# Reshaping a minibinder against a Streptococcus gallolyticus protein

Our target was a signal peptide containing protein from Streptococcus gallolyticus. Its binding site lay across a set of strands and their neighbouring loops, mixing nonpolar side chains with charged ones.

The target sequence: MKKLKKWLIFSMSLVVLCLGYFTVRHYIIHNIFDEIYYNQKNSLGTPALERIEGVSNPAGREPTGDQISEVYDLDNLPSGITDIDFSFNFSEEYGNNTQFTIVIKQVLADDSIEVTTSYNYHSKTKTLDRVLWVKDETSGLTSNKEDVINVLEKKGTTYKKFTKKSDNILKSIVLKDWCSVYHSRYSPDDWGDVTVKSRWED

The starting design, an 83-residue minibinder: SRERHRRNRLEFYADFVKSMPGKTEEEKRKRLDRALDWGMLNAVTDPEELVDLYVEAIKQGLDEEDALDAINFIIKVKEERRQ

Predicted starting complex, target first:
């Protein structure tokens, strides 16, 4: 009798915890970027990003604090893509609302210029701030609108063409890989309530 | 692969550091706050990485005073943001 009651209480506790988990997941996860963020934040073991072949935490298996990175193996990236990485910030002590950033680096025009595109996810506003960084010969590393557009146009593309290509890399590699290792409620093309916004330095 | 990632990150951060000299305190703070908000420098917290960043900046042509000033400014701002 006492052993059966303990097993029933244990079993009921597991059911309640499972129901609580799925209920919270349903109400706080509104898009694919929420899925990525909360899986990483709440994982007690291997987060789902690390199930993607070639994705790992560059610090290895060391304990992580409020900041965690995940990086694609450079040898597994398609031609023209030189880096894909994630940077997560779990600290509420910053005045910063960015939950995480996805960085995609690409080379243009026979490998002469590298463009760094960061996608900064903000869960409160449901925005994905897209920022382009280039190295300018005069001003160094910059995300100034005129400088970036000028560099892109000198290399035979436009802001619109480049960002469309970059967004497609995010969809067809990063979010496709996510959906292949995680039972997502979304698809790579379904960003839900997320709005992409272009941001620039002055 | 991990060494290449570390090297690429270090070079990118050094490029950022080299762009700071000649700016006012307000301009440097605004630029650094944006870089930190946009996930570009978040991983630079380890003293060894800060030393490597200083060395890389000098290797890329920044004078020692400017490199030290930039590194000290990054440390100051990151501490202030931690509260």
């Amino acid at each position: 009798m006492k052993k059966l009651k303990k097993w029933l209480i244990f079993s009921m506790s597991l059911v309640v915890l499972c129901l609580g988990y799925f209920t919270v997941r349903h109400y706080i996860i509104h898009n694919i970027f929420d899925e990525i963020y909360y899986n990483q934040k709440n994982s007690l073991g291997t987060p789902a990003l690390e199930r993607i072949e070639g994705v790992s935490n560059p610090a290895g298996r060391e304990p992580t604090g409020d900041q965690i990175s995940e990086v694609y193996d450079l040898d597994n990236l398609p031609s023209g893509i030189t880096d894909i990485d994630f940077s997560f910030n779990f600290s509420e002590e910053y005045g910063n609302n960015t939950q995480f950033t996805i960085v995609i680096k690409q080379v243009l025009a026979d490998d002469s210029i590298e463009v760094t595109t960061s996608y900064n996810y903000h869960s409160k506003t449901k925005t994905l701030d897209r920022v382009l960084w280039v190295k300018d010969e005069t001003s160094g590393l910059t995300s100034n609108k005129e400088d970036v557009i000028n560099v892109l146009e000198k290399k035979g593309t436009t802001y619109k063409k480049f960002t469309k290509k970059s967004d497609n890399i995010l969809k067809s590699i990063v979010l496709k890989d996510w959906c292949s290792v995680y039972h997502s409620r979304y698809s790579p093309d379904d960003w839900g309530d997320v709005t992409v916004k272009s941001r620039w330095e002055d | 692969s991990r060494e290449r990632h570390r090297r690429n990150r270090l070079e990118f951060y050094a490029d950022f550091v080299k762009s700071m000299p000649g700016k006012t305190e307000e301009e440097k703070r605004k630029r650094l706050d944006r870089a930190l908000d946009w996930g570009m420098l978040n991983a630079v917290t380890d003293p060894e990485e800060l030393v490597d960043l200083y060395v890389e900046a000098i290797k890329q042509g920044l004078d020692e005073e400017d490199a030290l000033d930039a590194i000290n400014f990054i440390i100051k701002v990151k501490e202030e943001r931690r509260q």

Every structure and binding effect described here was predicted by computation, and none was measured.

Let's get our bearings. The binder's first helix laid F12 against the target's T116, W133 and L141. Its second helix set W38 against the target's V131, W133 and R199 to E201, while the binder's K30, R31 and R34 paired with the target's acidic tail, E201 and D202. Each step made replacements in the running best, initially this starting design.

## Step 1: R4E and R31K

As far as predicted binding went, R4E with R31K was severely detrimental. In helix 1, R4 had rested on the target's L74 and formed a salt bridge with D75. In helix 2, R31 had paired with the target's E201 and hydrogen-bonded to the backbone of L141. Glutamate might repel D75, and lysine keeps the charge but lacks arginine's spread of hydrogen-bond donors. The variant could not be placed reliably on the target, so both ideas remained inferences.

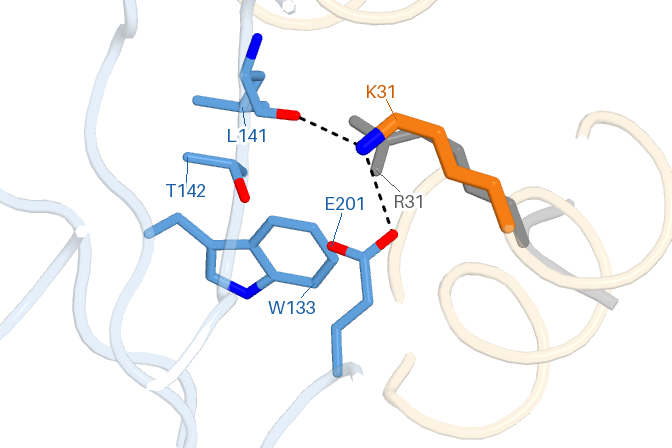
R31K near the target's W133, L141, T142 and E201, with the old side chain gray, the new one orange and target residues blue. Only one of the repeated predictions is pictured each time, with dashes for its possible hydrogen bonds; the discussion ignores those that don't recur across predictions.

## Step 2: R4N and R31F

When R4N and R31F were introduced, the computed verdict for binding was heavy impairment. Neither asparagine nor phenylalanine could keep the salt bridges to the target's D75 and E201, and a phenyl ring offers no hydrogen bond to L141. Those were plausible costs, although no dependable complex emerged to check them against.

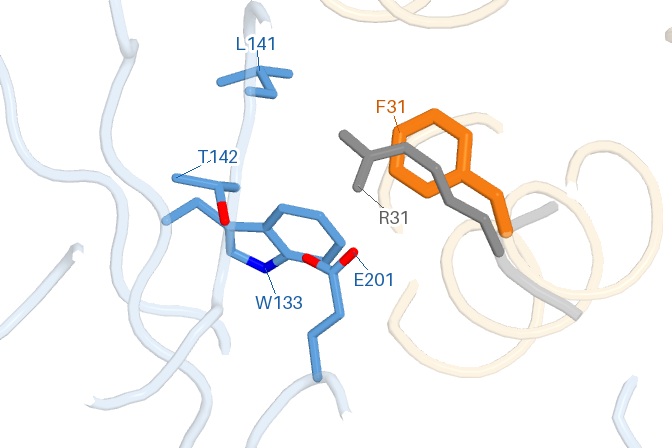
R31F beside the target's W133, L141, T142 and E201.

## Step 3: R31Y and R81Q

Modeling suggested that, upon R31Y and R81Q, the binder lost much of its affinity. Its position became uncertain too. R81, in helix 4, had only grazed the target's E93 and Y94, so suspicion fell more naturally on position 31, where tyrosine had no charge to offer the target's E201. Neither replacement was tried alone, however.

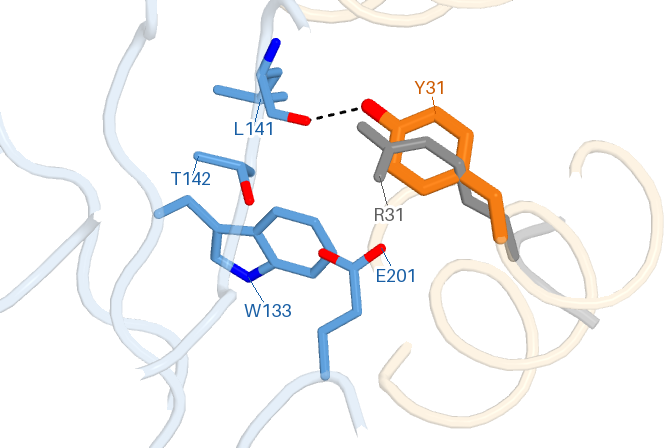
R31Y with the target's W133, L141, T142 and E201 around it.

## Step 4: W38K and R82Q

Next to the running best, the W38K and R82Q variant was predicted to bind far worse. No trustworthy arrangement was found. The binder's W38 had covered a broad patch including the target's V131, W133 and W200, while R82, in the terminal loop, had leaned on the target's Y94. A slender, charged lysine was probably a poor substitute for that wide aromatic face.

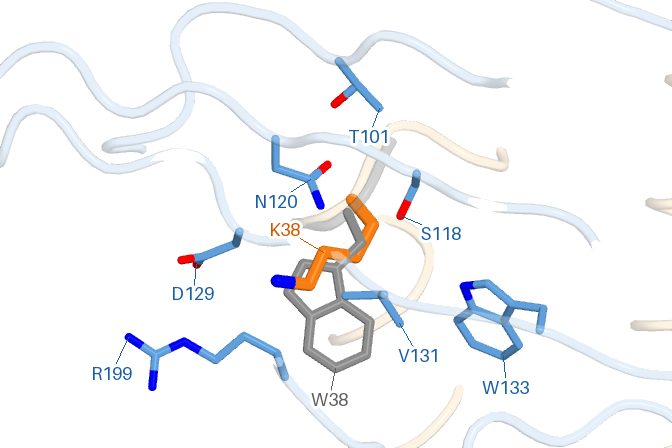
W38K among target residues including N120, D129, V131, W133 and R199.

## Step 5: N8M and S19L

The bottom line on N8M with S19L was much poorer predicted binding. Both sat in helix 1, where N8 had just brushed the target's L74 and K105, and S19 its S139 and L141. Such light contacts did not explain the loss. Larger nonpolar side chains may have crowded the interface, but the variant's placement was too uncertain to tell.

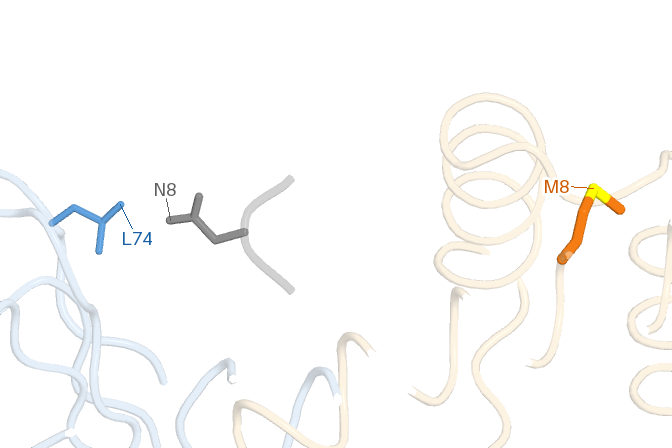
N8M near the target's L74, with the variant overlaid on the earlier design's pose.

## Step 6: R34A and D37L

The expected effect of R34A and D37L on affinity was strongly detrimental. In helix 2, alanine removed the charge that had paired with the target's D202. The binder's D37 had bonded to the target's T98 through its backbone, which leucine could in principle also do, so any cost there was harder to explain. The new contacts could not be assigned with confidence.

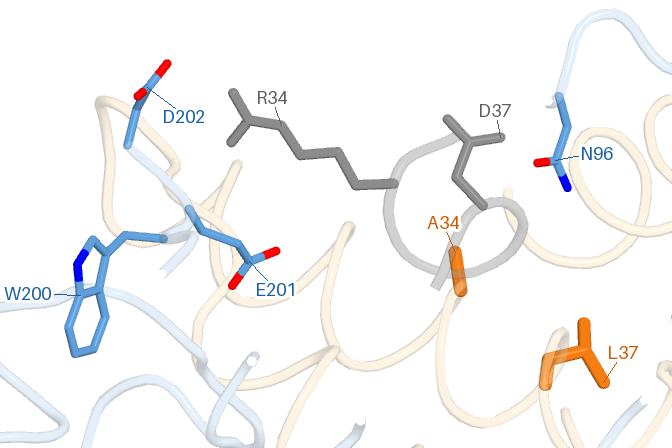
D37L and R34A, superimposed on the earlier pose, near the target's N96, W200, E201 and D202.

## Step 7: F12L and M40K

As far as modelled binding went, F12L with M40K was highly detrimental. F12 in helix 1 and M40 in a loop had both pressed against the target's W133. Shrinking one and charging the other probably weakened this nonpolar cluster, though no reliable complex was available to show it.

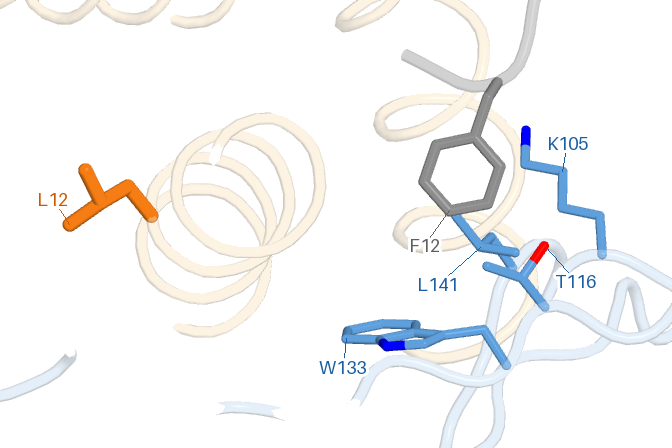
F12L, laid onto the earlier pose, beside the target's K105, T116, W133 and L141.

## Step 8: M40R and R82Q

With M40R and R82Q introduced, the predicted verdict was impairment. The binder's Q82 still lay against the target's Y94, but R40 gave up methionine's contact with W133 and merely skimmed D85 and V103. Elsewhere, the binder's R4 switched its salt bridge from the target's D75 to D83. The lost nonpolar contact seemed the likeliest cost, and the starting design remained the running best.

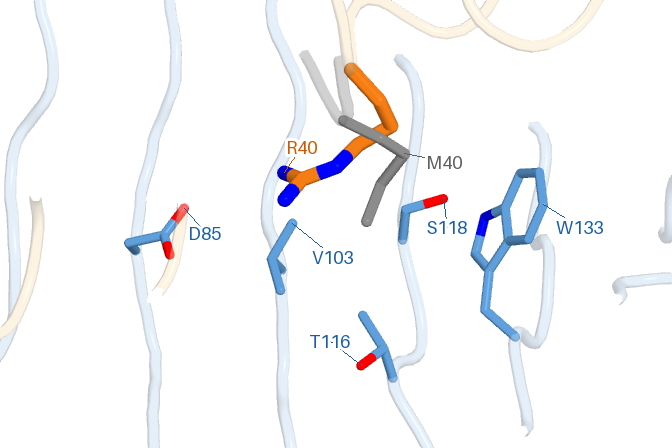
M40R among the target's D85, V103, T116, S118 and W133.

## Step 9: D15A and R34F

Modeling suggested that, upon D15A and R34F, the binder gained affinity. In helix 2, F34 traded arginine's salt bridge to the target's D202 for contact with V131, W133, W200 and E201, a largely nonpolar surface suited to an aromatic ring. The binder's W38 left the target's W133 and picked up D129.

In helix 1, A15 lost the salt bridge to the target's K135 but still touched it, and the binder's K18 no longer sat near that like charge. Either replacement could have helped, and both were carried forward.

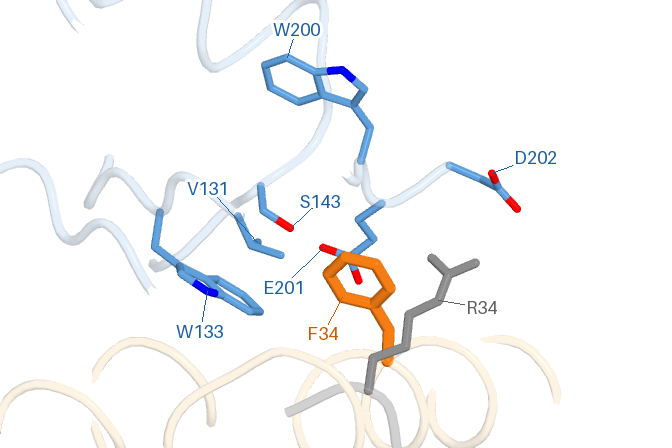
R34F alongside the target's V131, W133, W200, E201 and D202.

## Step 10: S19T

Next to the new running best, the S19T variant was predicted to bind better. Serine had scarcely reached the target's S139 and L141, whereas threonine settled against G140. Its extra methyl group plausibly filled a small gap beside helix 1. The binder's G39 also gained a backbone hydrogen bond to the target's N120, while A15 and F16 lost contact with the target's K135 and L141, respectively. S19T was kept.

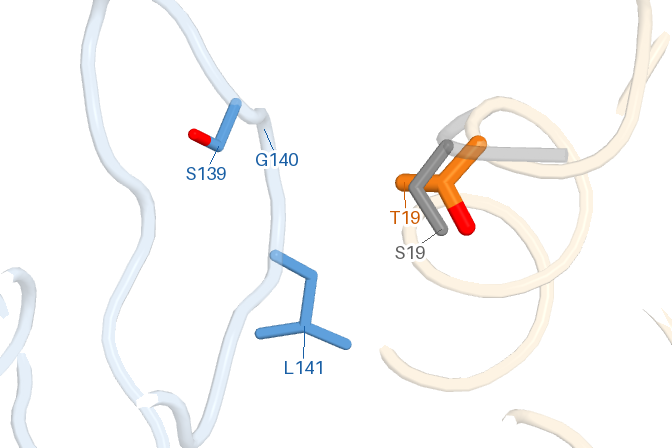
S19T next to the target's S139, G140 and L141.

## Step 11: S1N and R31N

The bottom line on S1N with R31N was poorer computed binding. At the binder's tip, N1 made fuller contact with the target's D73 than serine had. N31 still touched the target's E201, but lost both the salt bridge and the hydrogen bond to L141. Asparagine, short and neutral, apparently could not do arginine's job, and new hydrogen bonds from helix 1 did not rescue the pair. Neither replacement was kept.

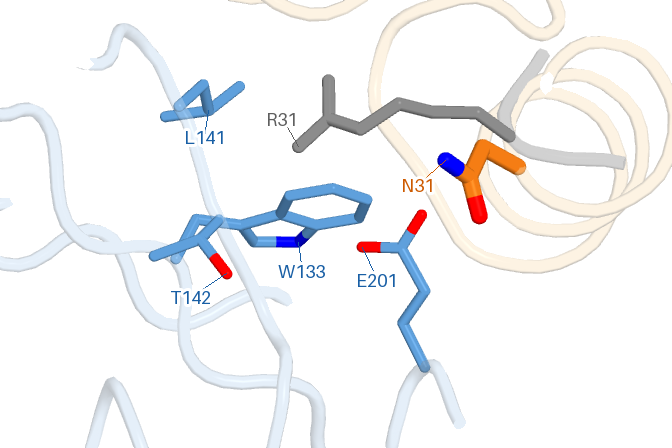
R31N near the target's W133, L141, T142 and E201.

## Step 12: R82E

The expected effect of R82E on affinity was essentially none. In the running best, R82 lay against the target's E93 and Y94 and formed a salt bridge with E93, which glutamate only brushed. Why would a charge reversal cost so little? Perhaps an ion pair at a flexible chain end was worth little against competing water. The binder's G39 also lost its bond to the target's N120. The running best kept its arginine.

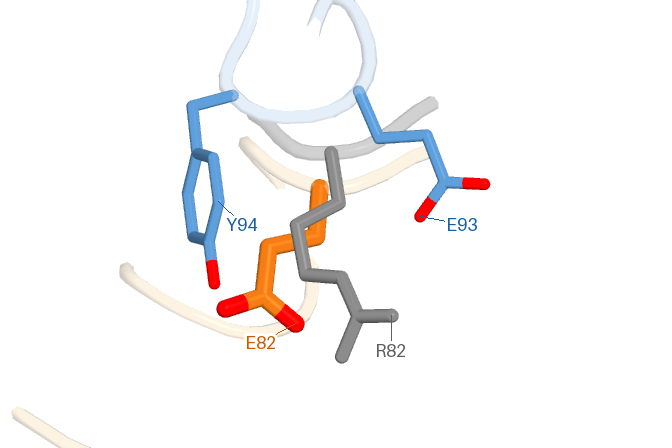
R82E beside the target's E93 and Y94.

## Step 13: R2V and K78M

As far as predicted binding went, R2V with K78M was beneficial. In helix 1, valine kept arginine's contact with the target's P58, giving that ring a compact nonpolar partner. In helix 4, methionine lay against the target's Y94, which lysine had hardly reached. The binder's R81 and R82 gained hydrogen bonds to Y94, and its Q83 made a backbone bond to the target's E93, although the bond from G39 was lost. A firmer hold on this loop may explain the gain, but the replacements were not separated. Both were carried forward.

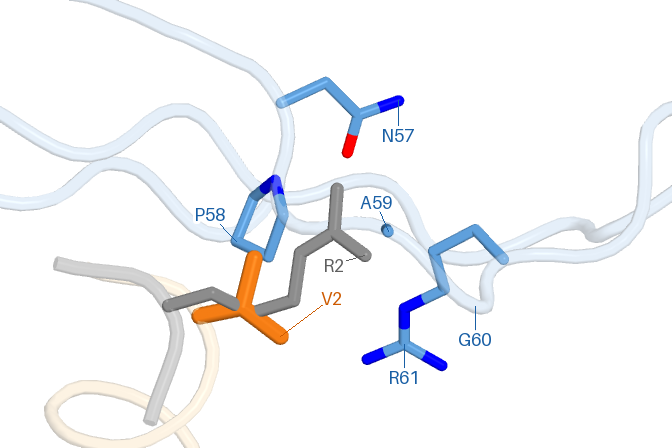
R2V against the target's stretch from N57 to R61, including P58.

## Step 14: R81Y

When R81Y was introduced, the modelled verdict for binding was impairment. Tyrosine still touched the target's Y94 but lost arginine's hydrogen bond to its backbone. The binder's T45 and M78 also came away from Y94, and R82 lost its salt bridge to the target's E93. This single replacement suggested that R81 helped hold the whole cluster together, and the arginine stayed.

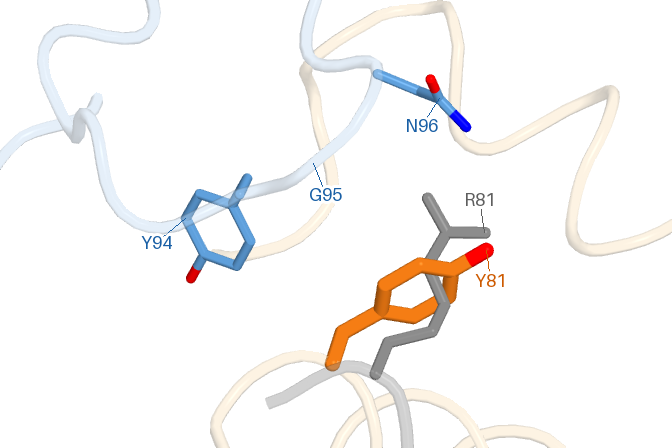
R81Y beside the target's Y94, G95 and N96.

## Step 15: A43D and R81A

Modeling suggested that, upon A43D and R81A, the binder lost affinity. Loop position 43 moved its backbone hydrogen bond from the target's Q67 to R61. A81 could barely reach the target's Y94 and made no hydrogen bond to it, and the binder's T45 and M78 again lost that ring. The echo of the previous step pointed toward position 81, without clearing A43D. Both were dropped.

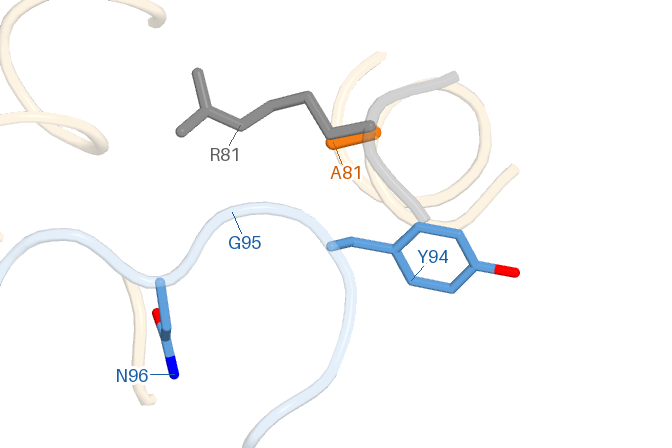
R81A near the target's Y94, G95 and N96.

## Step 16: R9P and R81I

Next to the running best, the R9P and R81I variant was predicted to bind far worse. It had no credible placement and was set aside. The binder's R9 had made no consistent target contact, but proline lacks a backbone NH and could have disrupted helix 1. Isoleucine, meanwhile, could not supply arginine's hydrogen bond to the target's Y94.

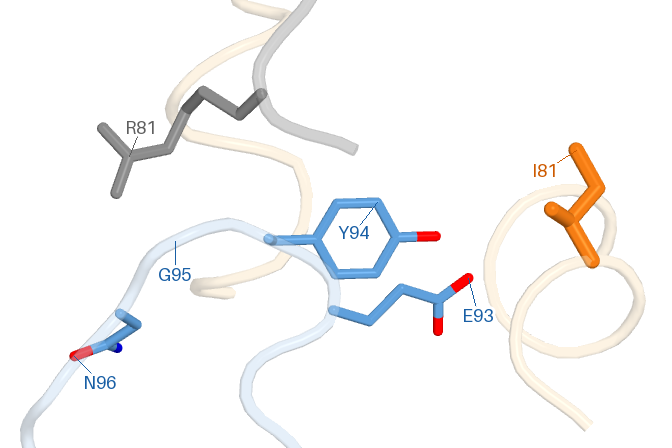
R81I, overlaid on the earlier pose, with the target's E93, Y94, G95 and N96.

## The final design and what this target wanted

The best design overall came from step 13 and carried R2V, D15A, S19T, R34F and K78M. It was predicted to bind far better than the start, with a confidently modelled interface.

Its sequence: SVERHRRNRLEFYAAFVKTMPGKTEEEKRKRLDFALDWGMLNAVTDPEELVDLYVEAIKQGLDEEDALDAINFIIKVMEERRQ

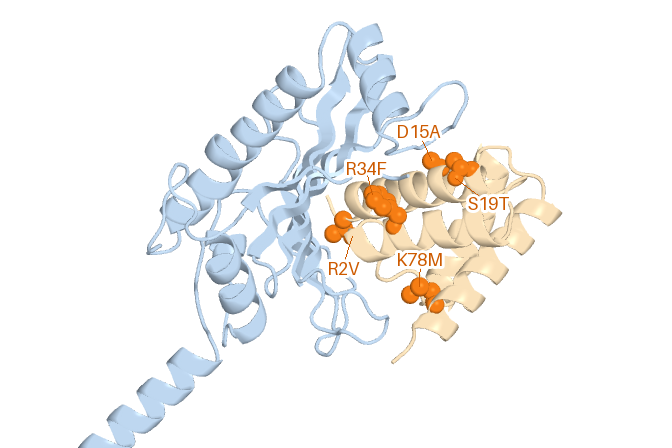
The whole final complex, with the target pale blue, the binder pale orange and side chains that differ from the start as orange spheres.

So what should we take home? The predictions favored an aromatic and nonpolar centre, with the binder's F12, F16, F34 and M40 around the target's W133, and W38 alongside on the target's N120, H122, D129 and R199. Near the target's G140 and L141, they favored small side chains, threonine at binder position 19 and possibly alanine at 15.

Around that centre, they favored arginines that also bonded to the target's backbone: R4 at Y72 and T82, R31 at L141, and R81 at Y94. R4 and R31 added salt bridges to the target's D83 and E201, though only R81 was tested alone. Nonpolar residues at binder positions 2 and 78 together suited the target's P58 and Y94, while the charge at binder position 82 seemed to matter little.

The predictions disfavored variants that replaced those three arginines, put a positive charge at 38 or 40, enlarged 8 and 19 together, or placed proline in helix 1. Most of these warnings came from paired replacements, so they apply most firmly to the combinations tried.